# Substitutions in a minibinder against a DUF3168 protein

The target is a DUF3168 domain-containing protein from Planococcaceae.

Target sequence: MIEYVDPIPPIRRFFKENTDVHVDANTFQLNITEGLLVRSAGGFGFSRIQMIYRSKDEGAAMSGLISCMNLLEREASSITALQGSWCEREGNPIPSKDEETGAYEAWVYMRFEHIEA

Starting binder sequence: PSLREIVDDYYEAVKKLIEGSNLVSDELLEEIGRAESYSELYSLFSELLARVEGGSSRAARTLRVIAKVSLRYIRDGDYEGLYAYAKQVKGLN

Predicted starting complex, target first:
């Protein structure tokens, strides 16, 4: 039997341990101009998360997100708290802009399929 | 890493997961246990994925994940990753 486990804390820890990227969970901290946000986006029978990379530079927002996305897809199965999960993007990254702060962003949804014993 | 050890770990993991079901034929299971190359193992996990993809049982969903992750390791030539993963999935049983 496998219980649902919130994937956000292990993913945040993974990025903190394997990159120099500032990582927040659920909402960006005040005054963040460069960094990654990871948050739950639901799922039914799998875990869905959203990744949003923010930067002052539009190109850096997209390249930063792509780097984090590719790293997570490659290494998700090695995140032991996620029990050997498969991870893949649900689509290619999409650029956006946060009008409140003026920051450039890029975002993607990631799907985690978990091993069920 | 030892291919024989990888294959043995996968054989035990898959065998336990399909106990009491007909999700995977005895023939496919035994072929996995006899695999002698990473190319052969890739073909066998591809067949496994096709057999269980779309299945709704717990075993089918788990085997789908195992197959997809394993195929990626083999495709990328990451045999150290494959070795670690095989031990991980064997230990989940």
């Amino acid at each position: 039997m496998i219980e649902y486990v919130d994937p956000i804390p292990p993913i945040r820890r993974f990025f903190k341990e394997n990159t120099d990227v500032h990582v927040d969970a659920n909402t960006f901290q005040l005054n963040i101009t460069e960094g990654l946000l990871v948050r739950s986006a639901g799922g039914f029978g799998f875990s869905r998360i959203q990744m949003i990379y923010r930067s002052k530079d539009e190109g850096a927002a997209m390249s930063g997100l792509i780097s984090c996305m590719n790293l997570l897809e490659r290494e998700a199965s090695s995140i032991t708290a996620l029990q050997g999960s498969w991870c893949e993007r649900e689509g290619n990254p999409i650029p956006s802009k946060d009008e409140e702060t003026g920051a450039y962003e890029a975002w993607v949804y990631m799907r985690f399929e978990h091993i069920e014993a | 890493p030892s291919l024989r050890e990888i294959v043995d770990d996968y054989y035990e993991a898959v065998k336990k997961l399909i106990e009491g079901s007909n999700l995977v034929s005895d023939e496919l299971l035994e072929e996995i246990g006899r695999a002698e190359s990473y190319s052969e193992l890739y073909s066998l996990f591809s067949e496994l994925l096709a057999r269980v993809e779309g299945g709704s049982s717990r075993a089918a969903r788990t085997l789908r994940v195992i197959a997809k992750v394993s195929l990626r390791y083999i495709r990328d030539g990451d045999y150290e990753g494959l070795y670690a993963y095989a031990k991980q999935v064997k230990g989940l049983n």

All structures and binding effects are computed rather than measured, and may be mistaken.

## 1. I66V

The I66V candidate shows no clear change in predicted affinity. Binder Ile66, on helix 4, rests against target Ile115, which the shorter valine only grazes. Close packing here appears dispensable, and the starting design is retained.

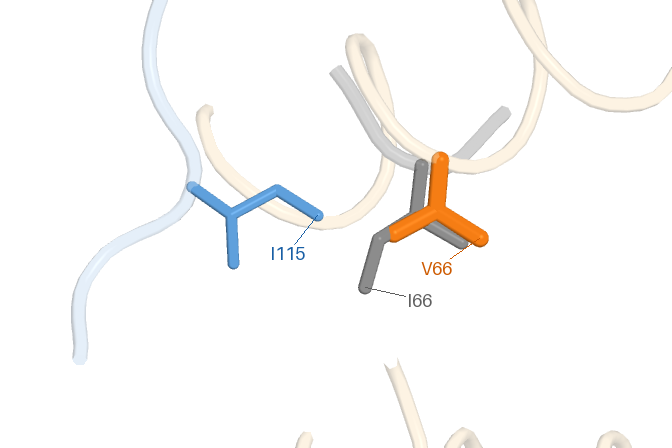
I66V beside target Ile115, with the old side chain in gray, the new one in orange and the target in blue. Each close-up shows one of several predicted models, with close polar atoms joined by dashes; the description keeps to bonds found in a majority of the models.

## 2. T62N

The T62N variant is predicted to gain affinity. Like threonine, asparagine at this helix 4 position contacts target Ile115 and hydrogen-bonds to the backbone of target Glu116. It also packs against Glu116, suggesting that the longer amide fits this loop more closely. T62N is carried forward.

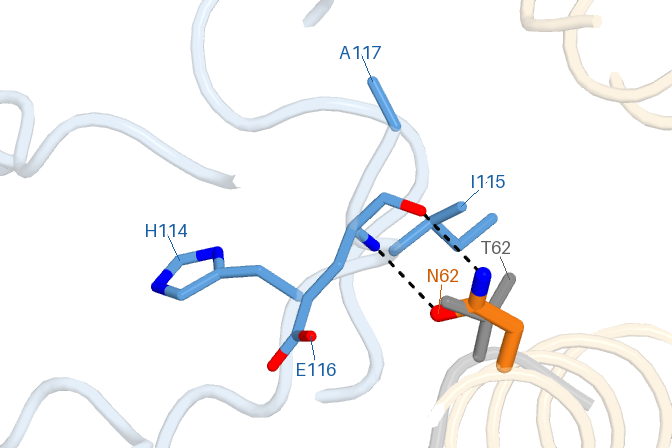
T62N with target His114, Ile115, Glu116 and Ala117.

## 3. N62S and R72Q

Computed binding is essentially unaltered for N62S with R72Q. Binder Ser62 keeps the backbone hydrogen bond to target Glu116 but no longer packs there. Further along helix 4, Gln72 stays against target Trp86 but lacks arginine's hydrogen bonds to the target backbone at Glu73 and Cys87. These losses seem tolerable together, although neither substitution is kept.

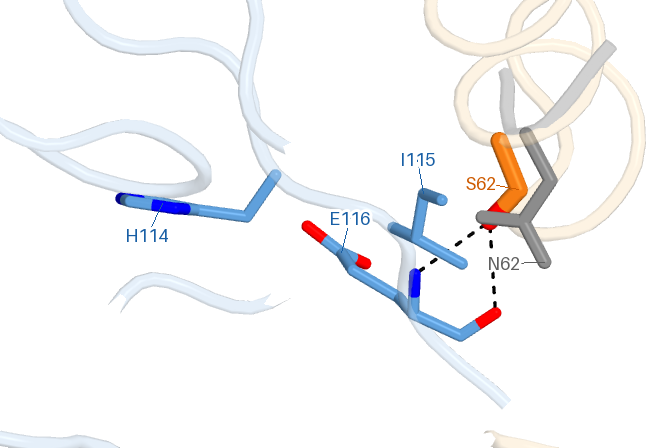
N62S with target His114, Ile115 and Glu116.

## 4. V89N

Against the best design so far, V89N ranks lower for predicted binding and is dropped. Binder Val89, on helix 5, just reaches target Ile115, whereas asparagine hydrogen-bonds to target Gln83. Binder Ile66 and Val69 meanwhile lose their packing against target Ile115 and Ser77. The polar amide may disturb the fit more than its new bond repays.

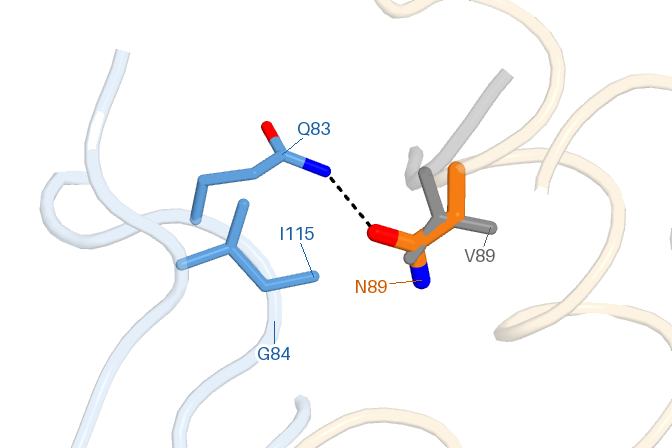
V89N with target Gln83, Gly84 and Ile115.

## 5. L92Y

Predicted affinity stays level with L92Y. In the binder's terminal loop, tyrosine preserves leucine's contact with target Ile115, adds packing against target Gln83 and hydrogen-bonds to the target backbone at Gly84. The extra contacts bring no evident benefit, so Leu92 stays.

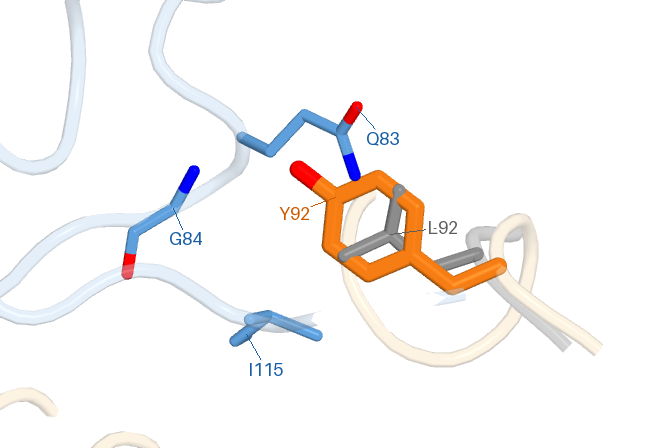
L92Y with target Gln83, Gly84 and Ile115.

## 6. N62S and Q88H

The N62S and Q88H variant is expected to roughly match the affinity of the best design so far. Binder Ser62 again gives up packing against target Glu116. On helix 5, His88 replaces glutamine's glancing contacts with packing against target Thr80 and Gln83 and a hydrogen bond to the target's Gly84 backbone. The effects may cancel or each be small, and neither substitution is kept.

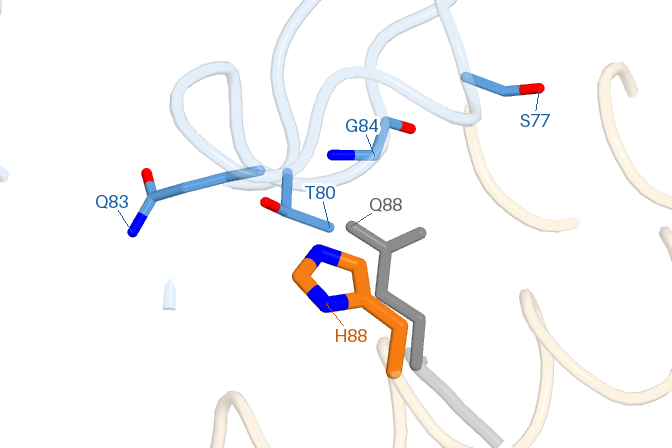
Q88H with target Ser77, Thr80, Gln83 and Gly84.

## 7. R34Q

Computed binding is about the same for R34Q. Neither arginine nor glutamine makes a lasting target contact from this site on binder helix 2, which probably explains why removing the charge matters little. Arg34 stays.

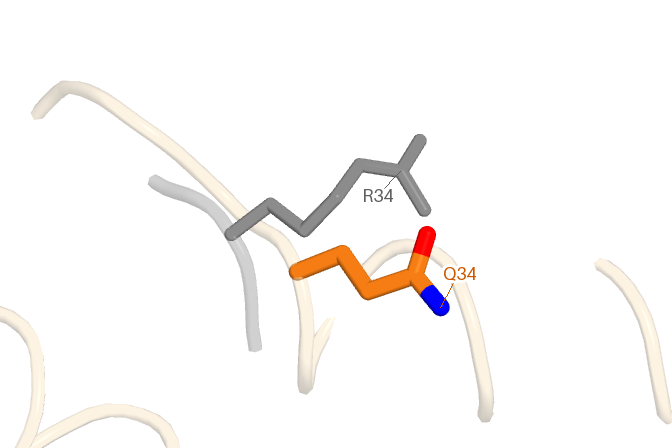
R34Q, with no target residue near enough to be drawn.

## 8. Y85Q

Compared with the best design so far, Y85Q ranks far lower for predicted binding and is rejected. Binder Tyr85, on helix 5, lies against target Ser77 and Gly84 and hydrogen-bonds to the Gly84 backbone. Such small residues plausibly leave room for a flat ring to approach the main chain. The glutamine candidate cannot be placed reliably on the target, so its contacts are unknown.

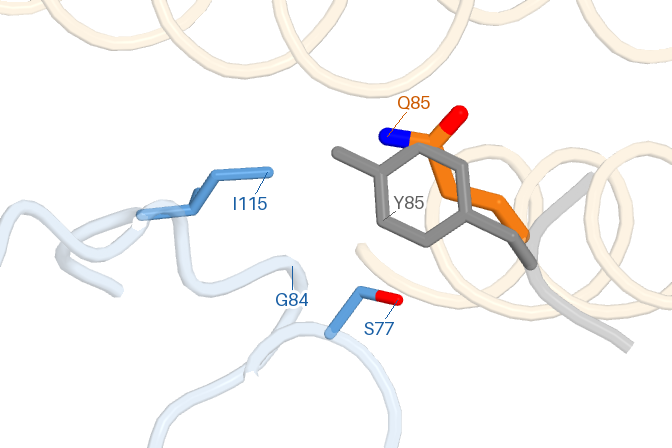
Y85Q with target Ser77, Gly84 and Ile115.

## 9. Y73K and L92I

Predicted affinity rises with Y73K and L92I. On binder helix 4, Lys73 keeps tyrosine's hydrogen bond to target Ser77 without the ring's packing. Binder Ile92 holds target Ile115 and also reaches target Ala117, while binder Asn62 loses its packing against target Glu116. Wider nonpolar coverage of the target's terminus may help, but neither substitution can be credited alone. Both are carried forward.

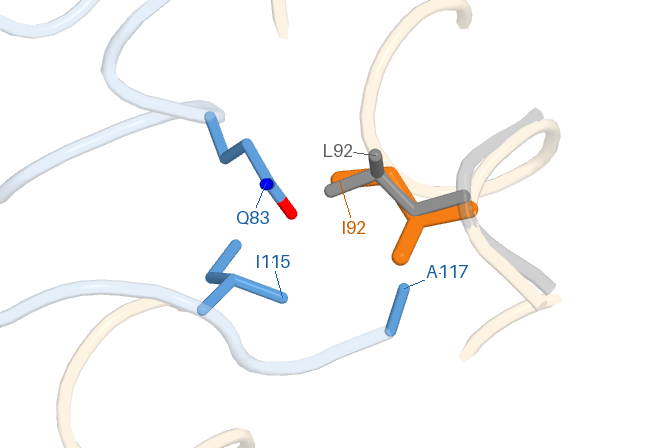
L92I with target Gln83, Ile115 and Ala117.

## 10. K68W

The K68W variant is predicted to lose a great deal of affinity and is discarded. Binder Lys68, on helix 4, lies against target Trp86 and forms a salt bridge with target Glu113. Tryptophan touches both but cannot pair with the charge, and binder Arg64 also loses its bridge to Glu113. This carboxylate appears to need positive partners more than added bulk.

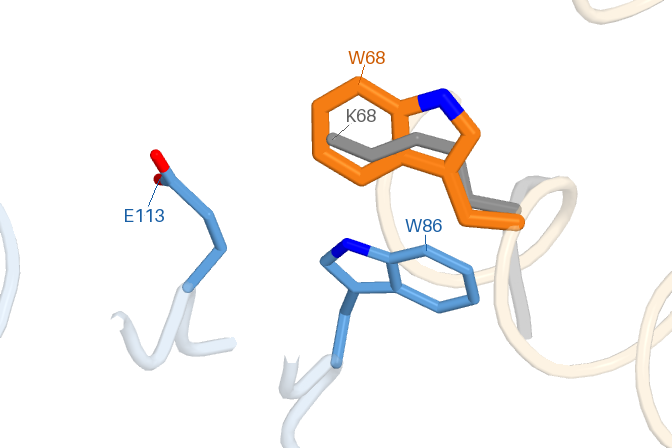
K68W with target Trp86 and Glu113.

## 11. R58N and R72A

Computed binding is weaker for R58N with R72A, and neither is kept. Binder Arg58, on helix 4, packs against target Glu116 and hydrogen-bonds to the target's Ala117 backbone, whereas asparagine only brushes them. Binder Ala72 still meets target Trp86 but lets go of target Glu73 and Cys87. Loss of reach or charge at either position could be responsible.

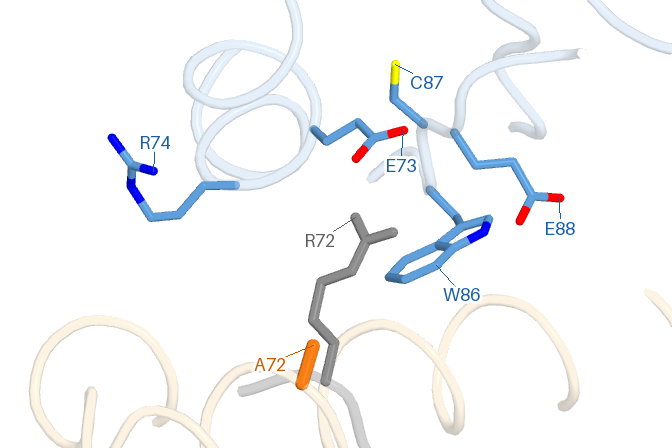
R72A with target Glu73, Arg74, Trp86, Cys87 and Glu88.

## 12. I66L

Benchmarked against the best design so far, I66L ranks higher for predicted binding and is carried forward. Leucine itself makes less contact with target Ile115 than isoleucine does. However, Leu17 on binder helix 1 now packs there, and binder Gln88 hydrogen-bonds to the target backbone at Ser77 and Gly84. Since valine also loosens the direct contact but gives no gain, the benefit probably comes from these surrounding adjustments.

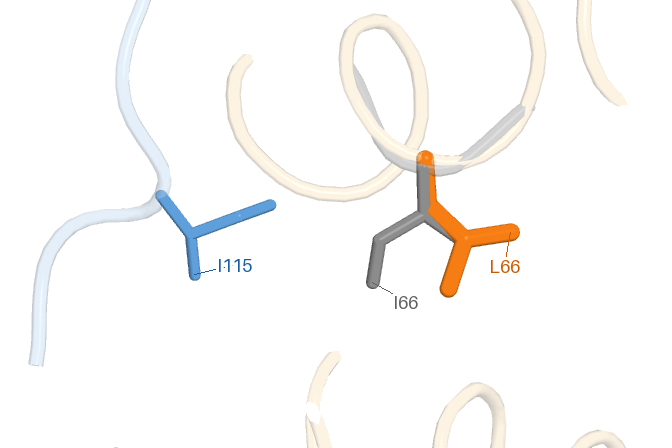
I66L beside target Ile115.

## 13. K73R and Y85I

Predicted affinity falls sharply with K73R and Y85I, and both are dropped. Binder Arg73 keeps the hydrogen bond to target Ser77 and adds a salt bridge to target Glu75. Binder Ile85 still meets Ser77 but loses tyrosine's packing and hydrogen bond at target Gly84. Given the Y85Q result, removing tyrosine is the likelier cause, though this pair does not isolate it.

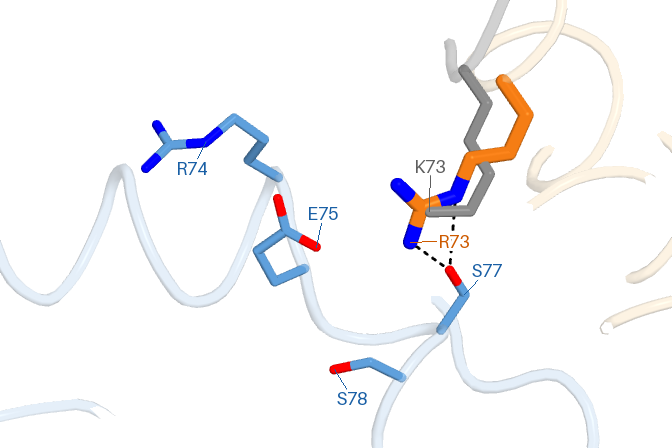
K73R with target Arg74, Glu75, Ser77 and Ser78.

## 14. I92W

The I92W variant is expected to lose affinity. Tryptophan keeps contact with target Gln83 and Ile115 but exchanges target Ala117 for Gly84, and binder Arg58 loses its hydrogen bond to the Ala117 backbone. The large ring may loosen the hold on the target's terminus. Ile92 stays.

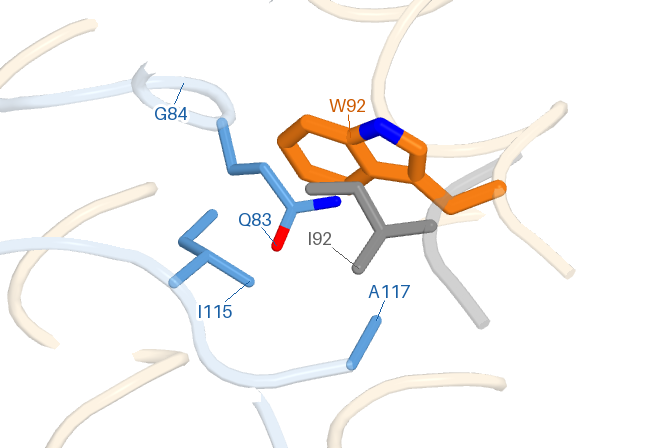
I92W with target Gln83, Gly84, Ile115 and Ala117.

## 15. Y85R

Computed binding is much weaker for Y85R, which is rejected. Arginine merely skims target Gly84 and Ile115, reproducing neither tyrosine's packing nor its backbone hydrogen bond. Binder Gln88 also loses its bond to target Ser77, and binder Ile92 its packing against target Gln83. Tyrosine may therefore help seat this whole end of the binder.

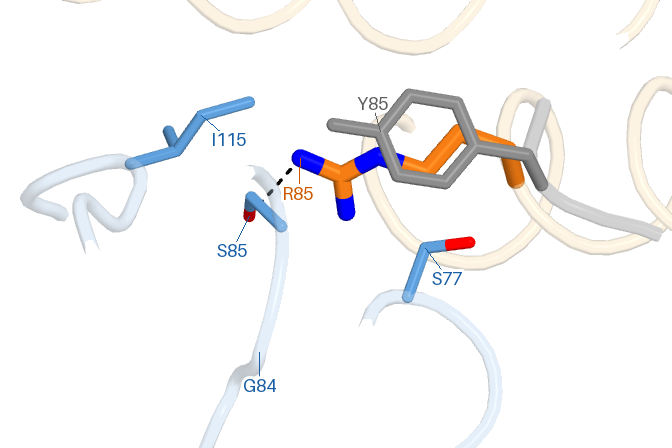
Y85R with target Ser77, Gly84, Ser85 and Ile115.

## 16. L28E

L28E ranks about equally with the best design so far for predicted binding. Neither leucine nor glutamate engages the target consistently from binder helix 2, so the added charge seems to have little bearing on the interface. Leu28 stays.

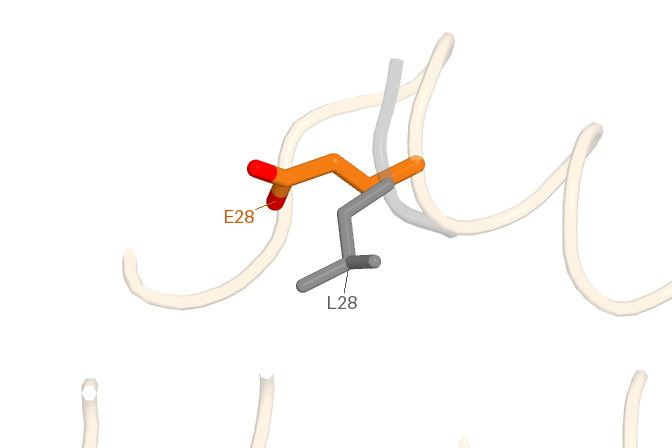
L28E, with no target residue near enough to be drawn.

## 17. R72W

Predicted affinity drops with R72W, so arginine stays. Tryptophan keeps contact with target Trp86 but loses the backbone hydrogen bonds to target Glu73 and Cys87. Glutamine also lacks these in candidate 3 without an evident penalty. The ring's bulk, or the accompanying loss of the salt bridge from binder Lys68 to target Glu113, may thus matter more.

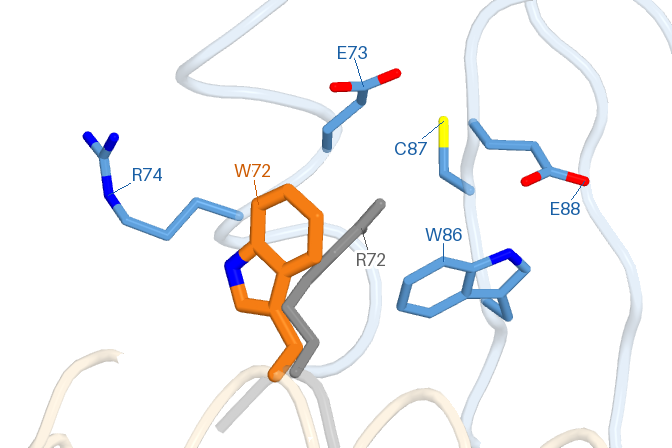
R72W with target Glu73, Arg74, Trp86, Cys87 and Glu88.

## 18. R72N and I92G

The R72N and I92G variant is predicted to suffer a large loss of affinity. Binder Asn72 retains only the contact with target Trp86. Binder Gly92, having no side chain, releases target Ile115 and Ala117 and scarcely reaches target Gln83. Lost packing and a more flexible loop are plausible causes, but the substitutions' effects cannot be separated. Neither is kept.

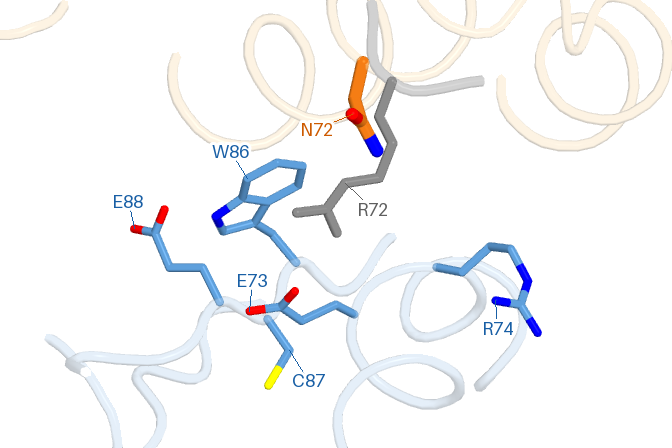
R72N with target Glu73, Arg74, Trp86, Cys87 and Glu88.

## Final design and target preferences

The best design overall is candidate 12, which carries T62N, I66L, Y73K and L92I. It ranks far above the start for predicted binding, and its interface is modelled with confidence.

Final binder sequence: PSLREIVDDYYEAVKKLIEGSNLVSDELLEEIGRAESYSELYSLFSELLARVEGGSSRAARNLRVLAKVSLRKIRDGDYEGLYAYAKQVKGIN

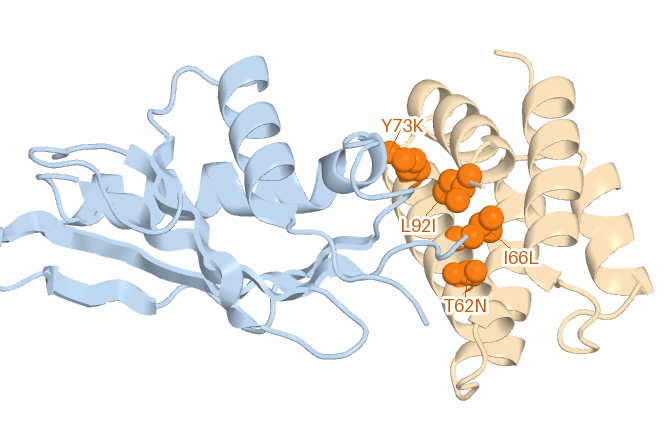
The final complex, with the target in pale blue, the binder in pale orange and side chains that differ from the start as orange spheres.

The predictions favor an interface carried by binder helices 4 and 5 and the terminal loop. The clearest preferences are Tyr85, whose ring and hydroxyl suit target Ser77 and Gly84, and Lys68, which joins binder Arg64 in pairing with target Glu113. Long, positive side chains also suit binder positions 58 and 61 near target Glu116, and position 72 beside target Trp86, although glutamine appears tolerable at 72.

Around target Ile115, the predictions favor moderately sized aliphatic residues: binder Leu17, Val65, Leu66, Val89 and Ile92. Binder Asn62, Lys73 and Gln88 supply hydrogen bonds, with the benefit of Lys73 and Ile92 seen only as a pair. Positions 28 and 34 appear to matter little.

The predictions argue against replacing binder Tyr85, placing tryptophan at 68, 72 or 92, putting asparagine at 89, or shortening Arg72 together with Arg58 or Ile92. They favor side chains that preserve the neighboring salt bridges, backbone hydrogen bonds and packing over those that merely add contacts of their own.